User: The target is the bacterial UPF0102 protein HOJ41_00750, possibly just one domain of it: MINEIQGNGGDTRRDRERHGRRAETRAAIALRLKGYRVLDRRVRTSAGEVDLVVRRGGVVAFVEVKARKTRERAAESISPTQRRRIVRAAAHYIAANPHLAVLTQRFDAVLVEPRRWPHHIINAWTESGD

The starting nanobody is: EVQLVESGGGLVQPGRSLTLSCAASGFTGSLYRMGWYRQAPGKQRELVAAILKEYTIYADSVKGRFTISRDNAKNSIYLQMNSLRPEDTALYYCALLTWSLSGNEWSTRFYWGQGTQVTVSS

Co-folded model of the target and the binder:
């Protein structure tokens, strides 16, 4: 096998990436079943990043996807720093996509567990970063 | 200093029309959204209509009856309200949402007017 050491390191990194992509995919499916259109995934900016950008009607939601064993701690675990990063990334995204600026912005979380339906937390924090 | 001045509210009979206007001043930047929200007694404030450049949205309850428009020269928006119903009775607020770039970082700000009362009653 060529590059077995690099391949093993690459395989481990790819396994972690596959796990993250599976959680995002499950979150995206759950949101689509609720009537959301997925506009973008894995948006990265110099100011921050957003896992999913979705729209339904007059709302555009910026979604953080978290893989967790329990649902009870999801909202309290989103740090002020992480909230600020997502809000900044959303401002950059809207500036690059000004047709979305007419919509109401919302910041959501989706909790993904291996044997449970993804749990969607609407308005997990506000545009002010509270 | 940002100022939003609403006008045009009043008492009208069901089925009649009313035009609200809002003039905005004291803000900078070319990317901004203006819109109308309303709050009836005992209810939460809700979006009625918004406009940014050529893009518009409307609440489902007002589609086909209300029309939002903008005069860019005056930084003013208008809400033409046709076929008014008693459930349209509310305090109507003008709102401005701005995007500003400073030091390669975008930020947003939300501003509210004082409100203008619309009452639809026999």
């Amino acid at each position: 096998m060529i590059n077995e050491i690099q391949g093993n390191g690459g395989d481990t990194r790819r396994d972690r990436e596959r796990h993250g992509r599976r959680a995002e995919t499950r979150a995206a499916i759950a949101l689509r079943l609720k009537g959301y259109r997925v506009l973008d995934r894995r948006v990265r900016t110099s100011a921050g990043e957003v896992d999913l950008v979705v729209r339904r009607g007059g709302v555009v939601a910026f979604v953080e996807v978290k893989a967790r064993k329990t649902r009870e701690r999801a909202a309290e675990s989103i740090s002020p720093t992480q909230r600020r990063r997502i809000v900044r990334a959303a401002a950059h995204y809207i500036a690059a996509n000004p047709h979305l600026a007419v919509l109401t912005q919302r910041f959501d979380a989706v909790l993904v567990e291996p044997r449970r339906w993804p749990h969607h937390i609407i308005n997990a924090w506000t545009e002010s970063g509270d | 200093e940002v100022q939003l001045v609403e006008s045009g509210g009043g008492l009208v009979q069901p089925g009649r029309s009313l035009t609200l206007s809002c003039a905005a001043s004291g803000f900078t930047g070319s990317l901004y959204r203006m819109g109308w929200y309303r709050q009836a007694p005992g209810k939460q404030r809700e979006l009625v209509a918004a406009i940014l450049k050529e893009y518009t949205i409307y609440a489902d309850s007002v589609k086909g009856r209300f029309t939002i428009s903008r005069d860019n020269a005056k930084n003013s928006i208008y809400l033409q309200m046709n076929s008014l119903r008693p459930e349209d009775t509310a305090l109507y607020y003008c709102a401005l949402l701005t995007w500003s770039l400073s030091g390669n970082e975008w930020s947003t700000r939300f501003y509210w007017g004082q409100g203008t009362q619309v009452t639809v009653s026999s």

How does it sit on the target?

Advisor: Every structure and outcome here is a prediction, with no binding measurements behind it. Numbering is sequential along each chain, not by an antibody scheme.

The binder's R33, in CDR1, hydrogen-bonds to the backbone of target loop residues V102 and L103. In CDR2, L52, Y55 and I57 gather around that same V102. In CDR3, W99 and W106 cover a helical patch comprising the target's A91, H92, I94, A95 and A101. The binder's E105 forms a salt bridge with target R88, and its T108 hydrogen-bonds to target E127.

User: What do T56V and W106I do in the first trial?

Advisor: T56 only grazes target V102, while W106 lies against target A91, H92 and A95. The variant is predicted to bind more weakly, so the start is kept. No reliable pose emerges, but isoleucine may cover the helix less well than a broad ring.

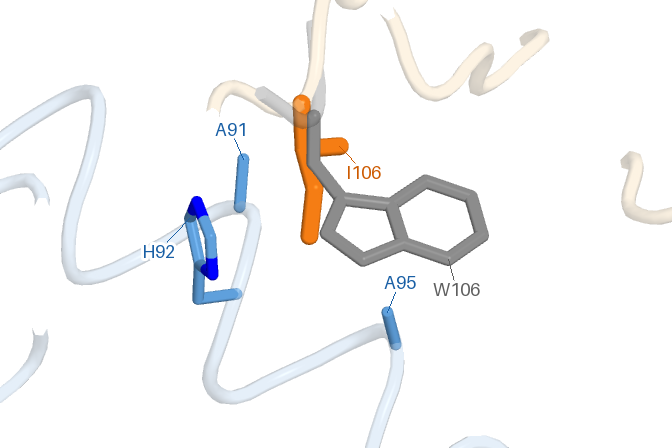
W106I overlaid on the starting pose near target A91, H92 and A95, with the old side chain gray, the new one orange and target residues blue. Each close-up shows one of several predicted models, with close polar atoms joined by dashes; the text goes by what most predictions agree on, which may be fewer bonds.

User: What about L97Y with W106M?

Advisor: L97 sits at the fringe of target Q105 and E127, and W106 rests on the helix. The prediction is essentially unchanged, and the start stays. The pose is uncertain, though flexible methionine might replace some of tryptophan's packing.

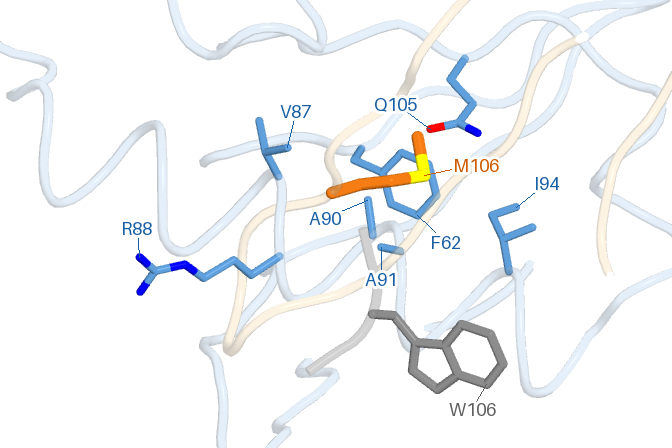
W106M overlaid on the starting pose near target R88, A91 and I94.

User: And L52Q with N104D?

Advisor: L52 contacts target A101 and V102, while N104 just brushes target H92. This pair comes out behind in the prediction and is dropped. There is no dependable pose, but polar glutamine plausibly suits those nonpolar side chains less than leucine does.

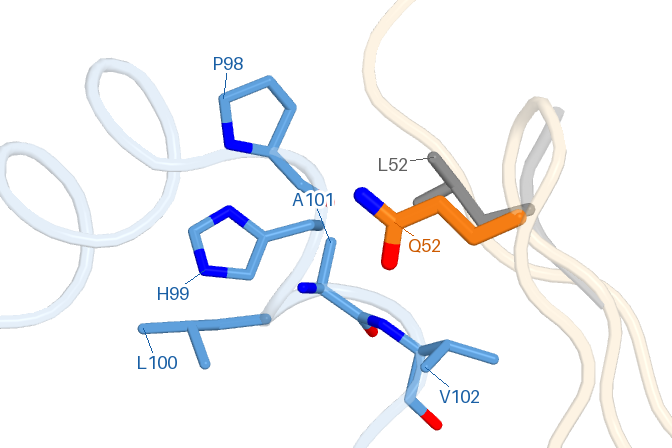
L52Q placed on the starting pose beside target A101 and V102.

User: How do W99Y and T108S fare?

Advisor: W99 nestles against target A91, I94 and A101, and T108 hydrogen-bonds to target E127. By the model, the variant is less likely to bind, so the start remains. Its placement is unresolved. Both substitutions preserve side-chain character while reducing size, which may loosen the fit.

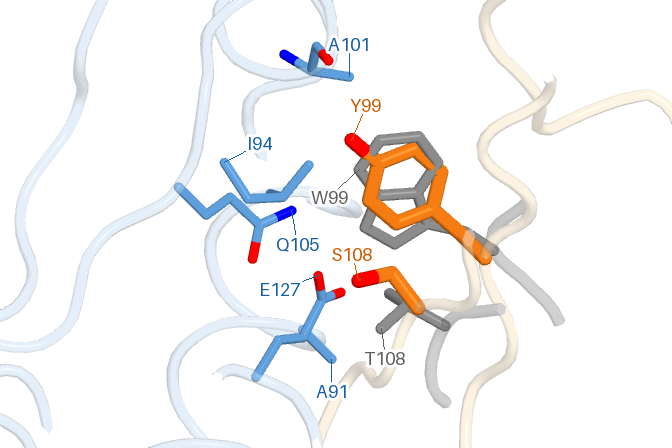
W99Y and T108S on the starting pose, with target A91, I94, A101 and E127.

User: What happens with R33A and F110K?

Advisor: R33 bonds to the target backbone at V102 and L103, whereas F110 hardly reaches target E127. Predicted binding is weaker, and neither substitution is kept. No pose is trustworthy, but alanine's side chain cannot make arginine's hydrogen bonds, a possible cost.

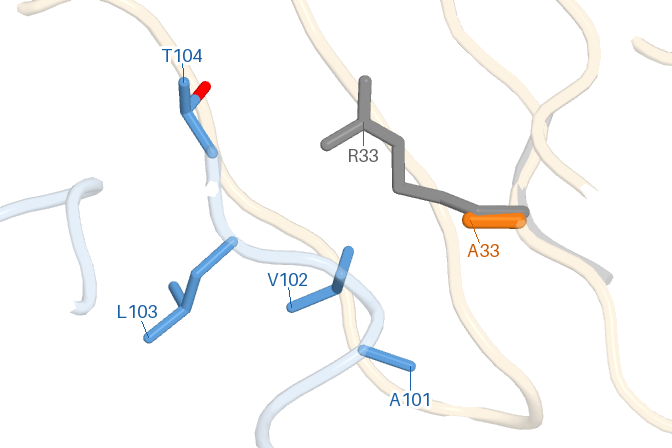
R33A on the starting pose beside target A101, V102 and L103.

User: What about I57G with W106Y?

Advisor: I57 leans on target V102 and L103, and W106 on target A91, H92 and A95. The variant comes out far ahead in the prediction and becomes the best design so far.

Y106 keeps those helix contacts and adds a backbone hydrogen bond with H92, while G57 only skims V102. Elsewhere, binder L31 meets target A95 and binder A50 meets V102. R33 now bonds to the backbone of target A101, giving up its L103 bond and its packing on V102, and L52 loses contact with A101. The gain may reflect this broad resettling, and neither substitution can be credited alone.

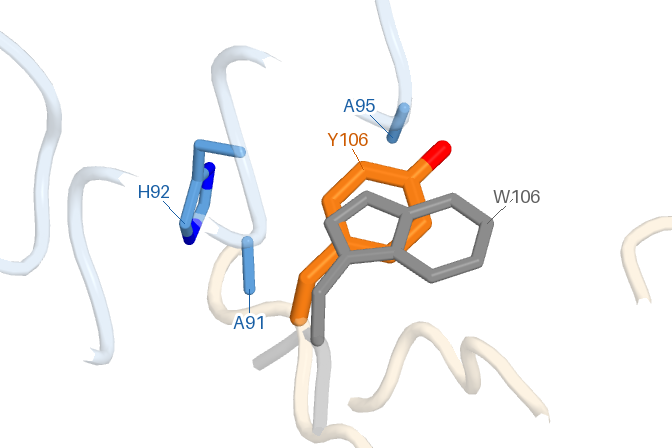
W106Y against target A91, H92 and A95.

User: From that design, what do N104T and T108W do?

Advisor: Here N104 has a backbone hydrogen bond with target S46, and T108 lightly touches target A91. The prediction comes out about level, so neither is adopted. T104 loses that bond, while W108 spreads over target A90, A91, Q105, F107 and E127. The effects may cancel, or the added contact may contribute little.

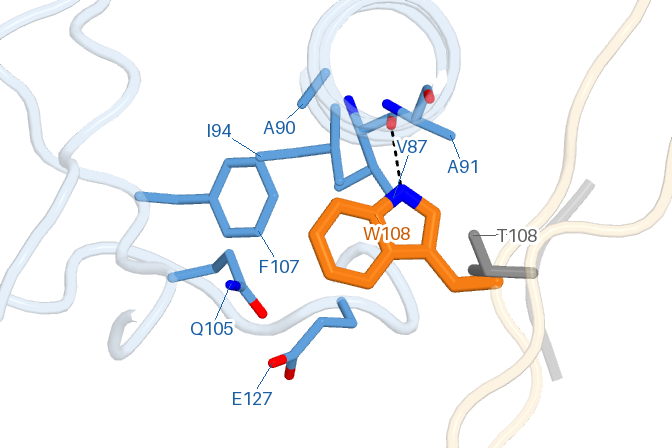
T108W among target A90, A91, Q105, F107 and E127.

User: And N104T paired with Y106S?

Advisor: N104 bonds with target S46, and Y106 covers the helix around target H92. This variant is predicted to bind much more weakly and is set aside, with no settled pose. Since N104T is tolerated alongside T108W, losing the aromatic ring is the likelier cause.

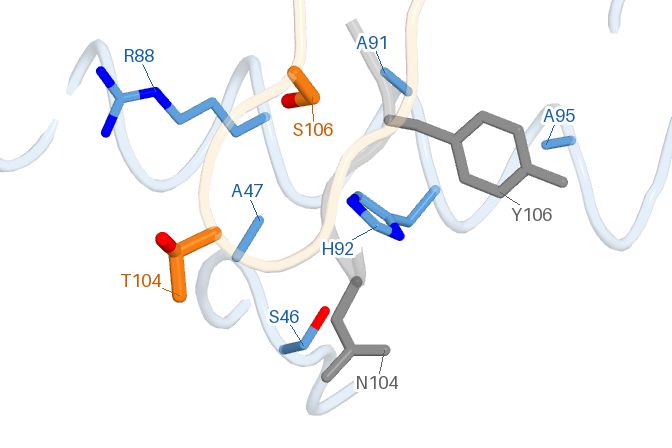
Y106S and N104T with target S46, A91, H92 and A95.

User: How do R33W and F110N compare?

Advisor: R33 hydrogen-bonds to the backbone of target A101, and F110 is marginal to target E127. The pair falls far behind the best design so far in the prediction. With no reliable pose, one inference is that rigid, bulky tryptophan cannot reach the backbone as arginine does.

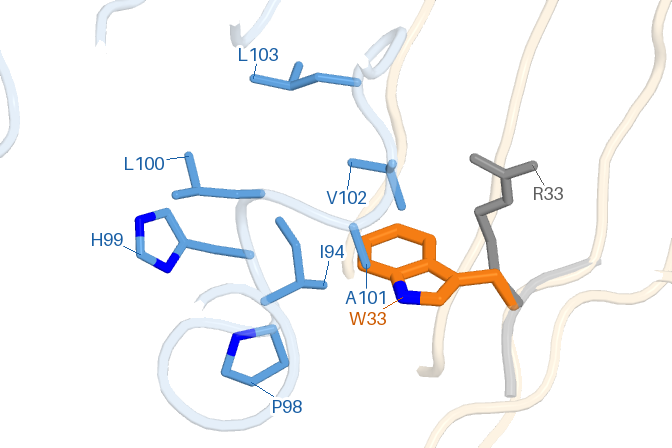
R33W overlaid on the earlier pose near target A101, V102 and L103.

User: What about I51Y with Y106P?

Advisor: I51 scarcely meets target V102, while Y106 lies along target A91, H92 and A95. The model makes binding far less likely, and both are discarded. The pose is unclear, but proline removes the aromatic surface and constrains the backbone, which could distort CDR3.

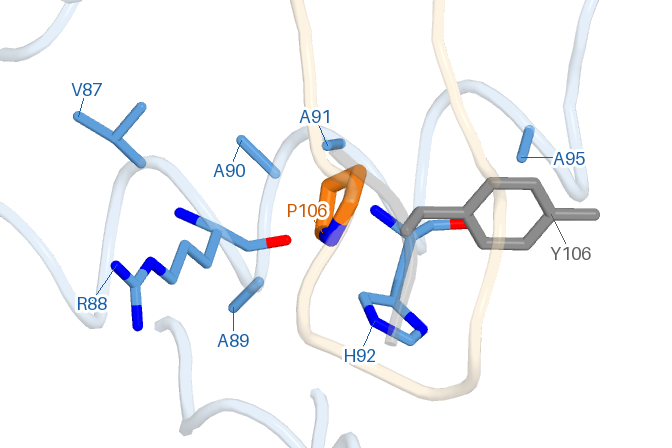
Y106P on the earlier pose beside target A91, H92 and A95.

User: And R33N with E105D?

Advisor: R33 reaches the backbone of target A101, while E105 touches target A47 and pairs with target R88. Predicted binding is much weaker, so the best design so far stands. No convincing pose is available. Both replacements are polar but shorter, so they may fall short of their partners.

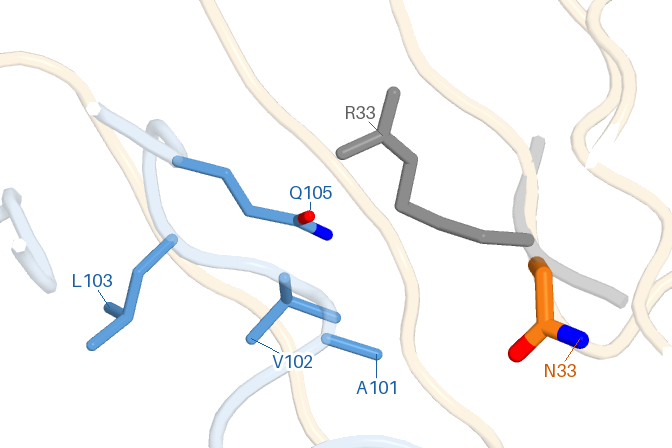
R33N on the earlier pose near target A101, V102 and L103.

User: What do G57W and E105Y do?

Advisor: G57 has minimal contact with target V102, and E105 sits against target A47, salt-bridged to R88. This variant is predicted to bind more tightly and becomes the best design so far. W57 covers target G58, V102 and L103, Y105 lies against A47 and R88, and binder R33 regains its packing on V102. The added aromatic surface plausibly outweighs the lost salt bridge, though the substitutions are not separated.

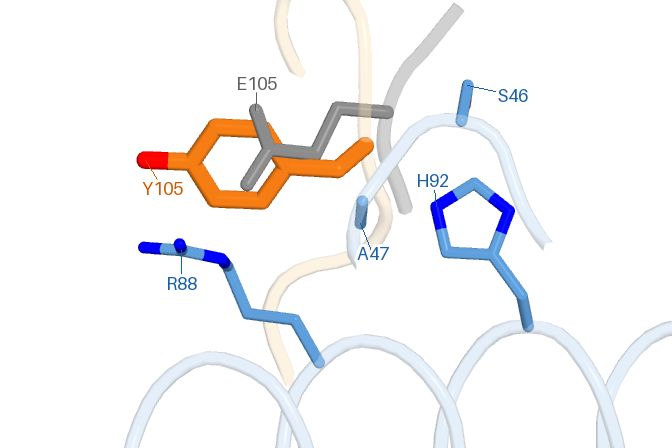
E105Y with target S46, A47, R88 and H92.

User: On that background, what about N104G and Y105E?

Advisor: N104 now only brushes target S46 and H92, while Y105 rests on target A47 and R88. The prediction hardly moves, so N104 and Y105 stay. G104 remains peripheral, and E105 merely grazes A47, R88 and H92. This hints that the ring at 105 is dispensable and that W57 matters more to the preceding gain.

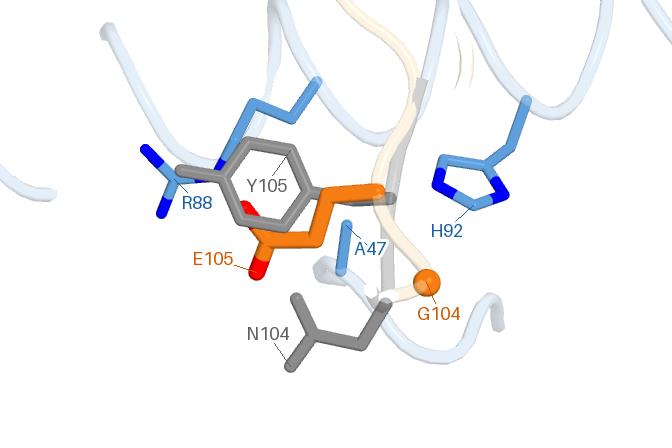
Y105E and N104G near target A47, R88 and H92.

User: How do W99Y and Y106E fare?

Advisor: W99 contacts target A91, I94 and A101, next to Y106 on A91, H92 and A95. The variant lands far behind in the prediction and is not kept. It has no dependable pose, but shrinking one ring and replacing the other with a charge probably suits this largely nonpolar patch poorly.

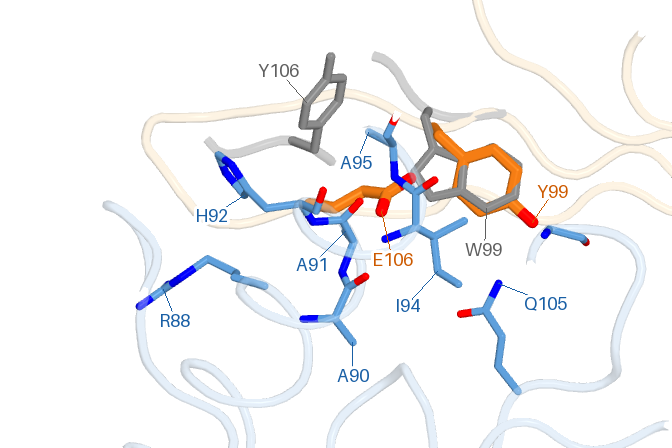
Y106E and W99Y on the earlier pose, with target A91, H92, I94, A95 and A101.

User: What happens with A50V and N104Y?

Advisor: A50 sits against target V102, and N104 is at the edge of target S46 and H92. By the model, this pair is much less likely to bind, and it is dropped. Either larger side chain could crowd the interface, but without a reliable pose, the contacts cannot explain the loss.

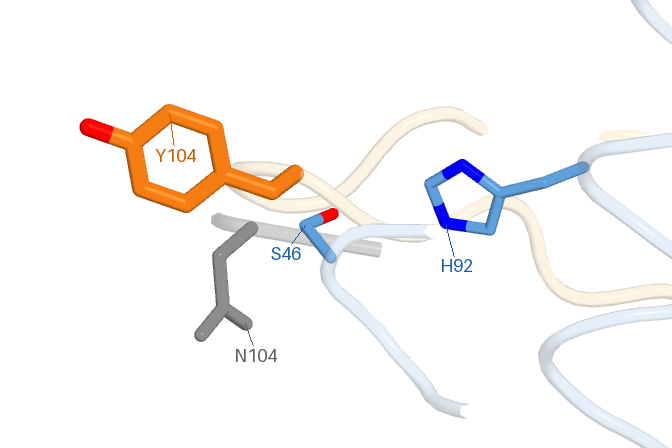
N104Y on the earlier pose beside target S46 and H92.

User: And W99Y with Y105E?

Advisor: W99 lies on target A91, I94 and A101, and Y105 on target A47 and R88. The variant is predicted to bind far more weakly, so neither substitution is carried forward. Y99 keeps I94 and gains a hydrogen bond to target Q105, but loses its packing on A91 and A101. E105 restores the R88 salt bridge. Because Y105E is tolerated alongside N104G, the lost tryptophan packing is the likelier cause.

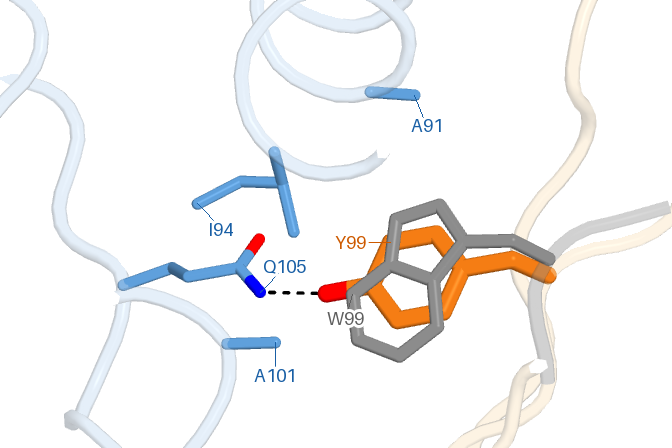
W99Y with target A91, I94, A101 and Q105.

User: Which design is best overall?

Advisor: The one carrying I57W, E105Y and W106Y relative to the start: EVQLVESGGGLVQPGRSLTLSCAASGFTGSLYRMGWYRQAPGKQRELVAAILKEYTWYADSVKGRFTISRDNAKNSIYLQMNSLRPEDTALYYCALLTWSLSGNYYSTRFYWGQGTQVTVSS

It comes out far ahead of the start in the prediction, with moderate confidence in its modelled interface.

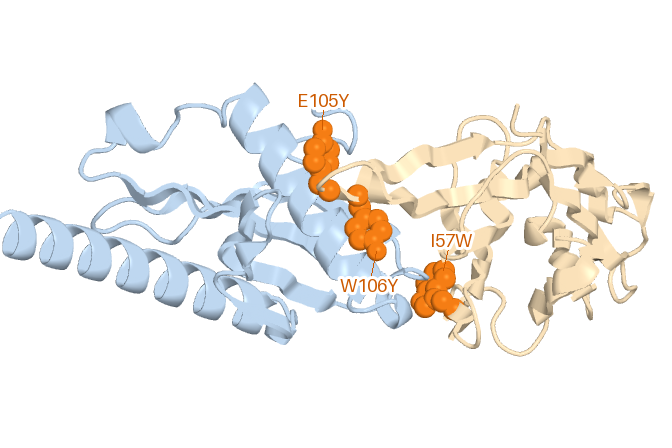
The whole final complex, with the target pale blue, the binder pale orange and the side chains that differ from the start as orange spheres.

User: What does this target want from a binder?

Advisor: The predictions favor aromatic cover on the target's helical patch from A91 to A101. That means tryptophan at binder position 99, since every variant with tyrosine there falls behind, and tyrosine at 106. Variants with isoleucine, serine, proline or glutamate at 106 lose ground, while one with methionine matches the start.

Around target V102 and L103, they favor arginine at binder position 33 to reach the nearby backbone, surrounded by nonpolar packing from A50, L52 and W57, although glycine at 57 also appears in an improved design. Binder L31 on target A95 and binder Y55 on target P98 and H99 complete the surface. Position 105 seems to accept tyrosine or glutamate, so the salt bridge with target R88 looks optional.

The predictions argue against replacing R33, shrinking W99, or putting a small polar or acidic residue at 106, and more tentatively against enlarging A50 or making L52 polar. Since every trial pairs substitutions, each single-position preference remains an inference.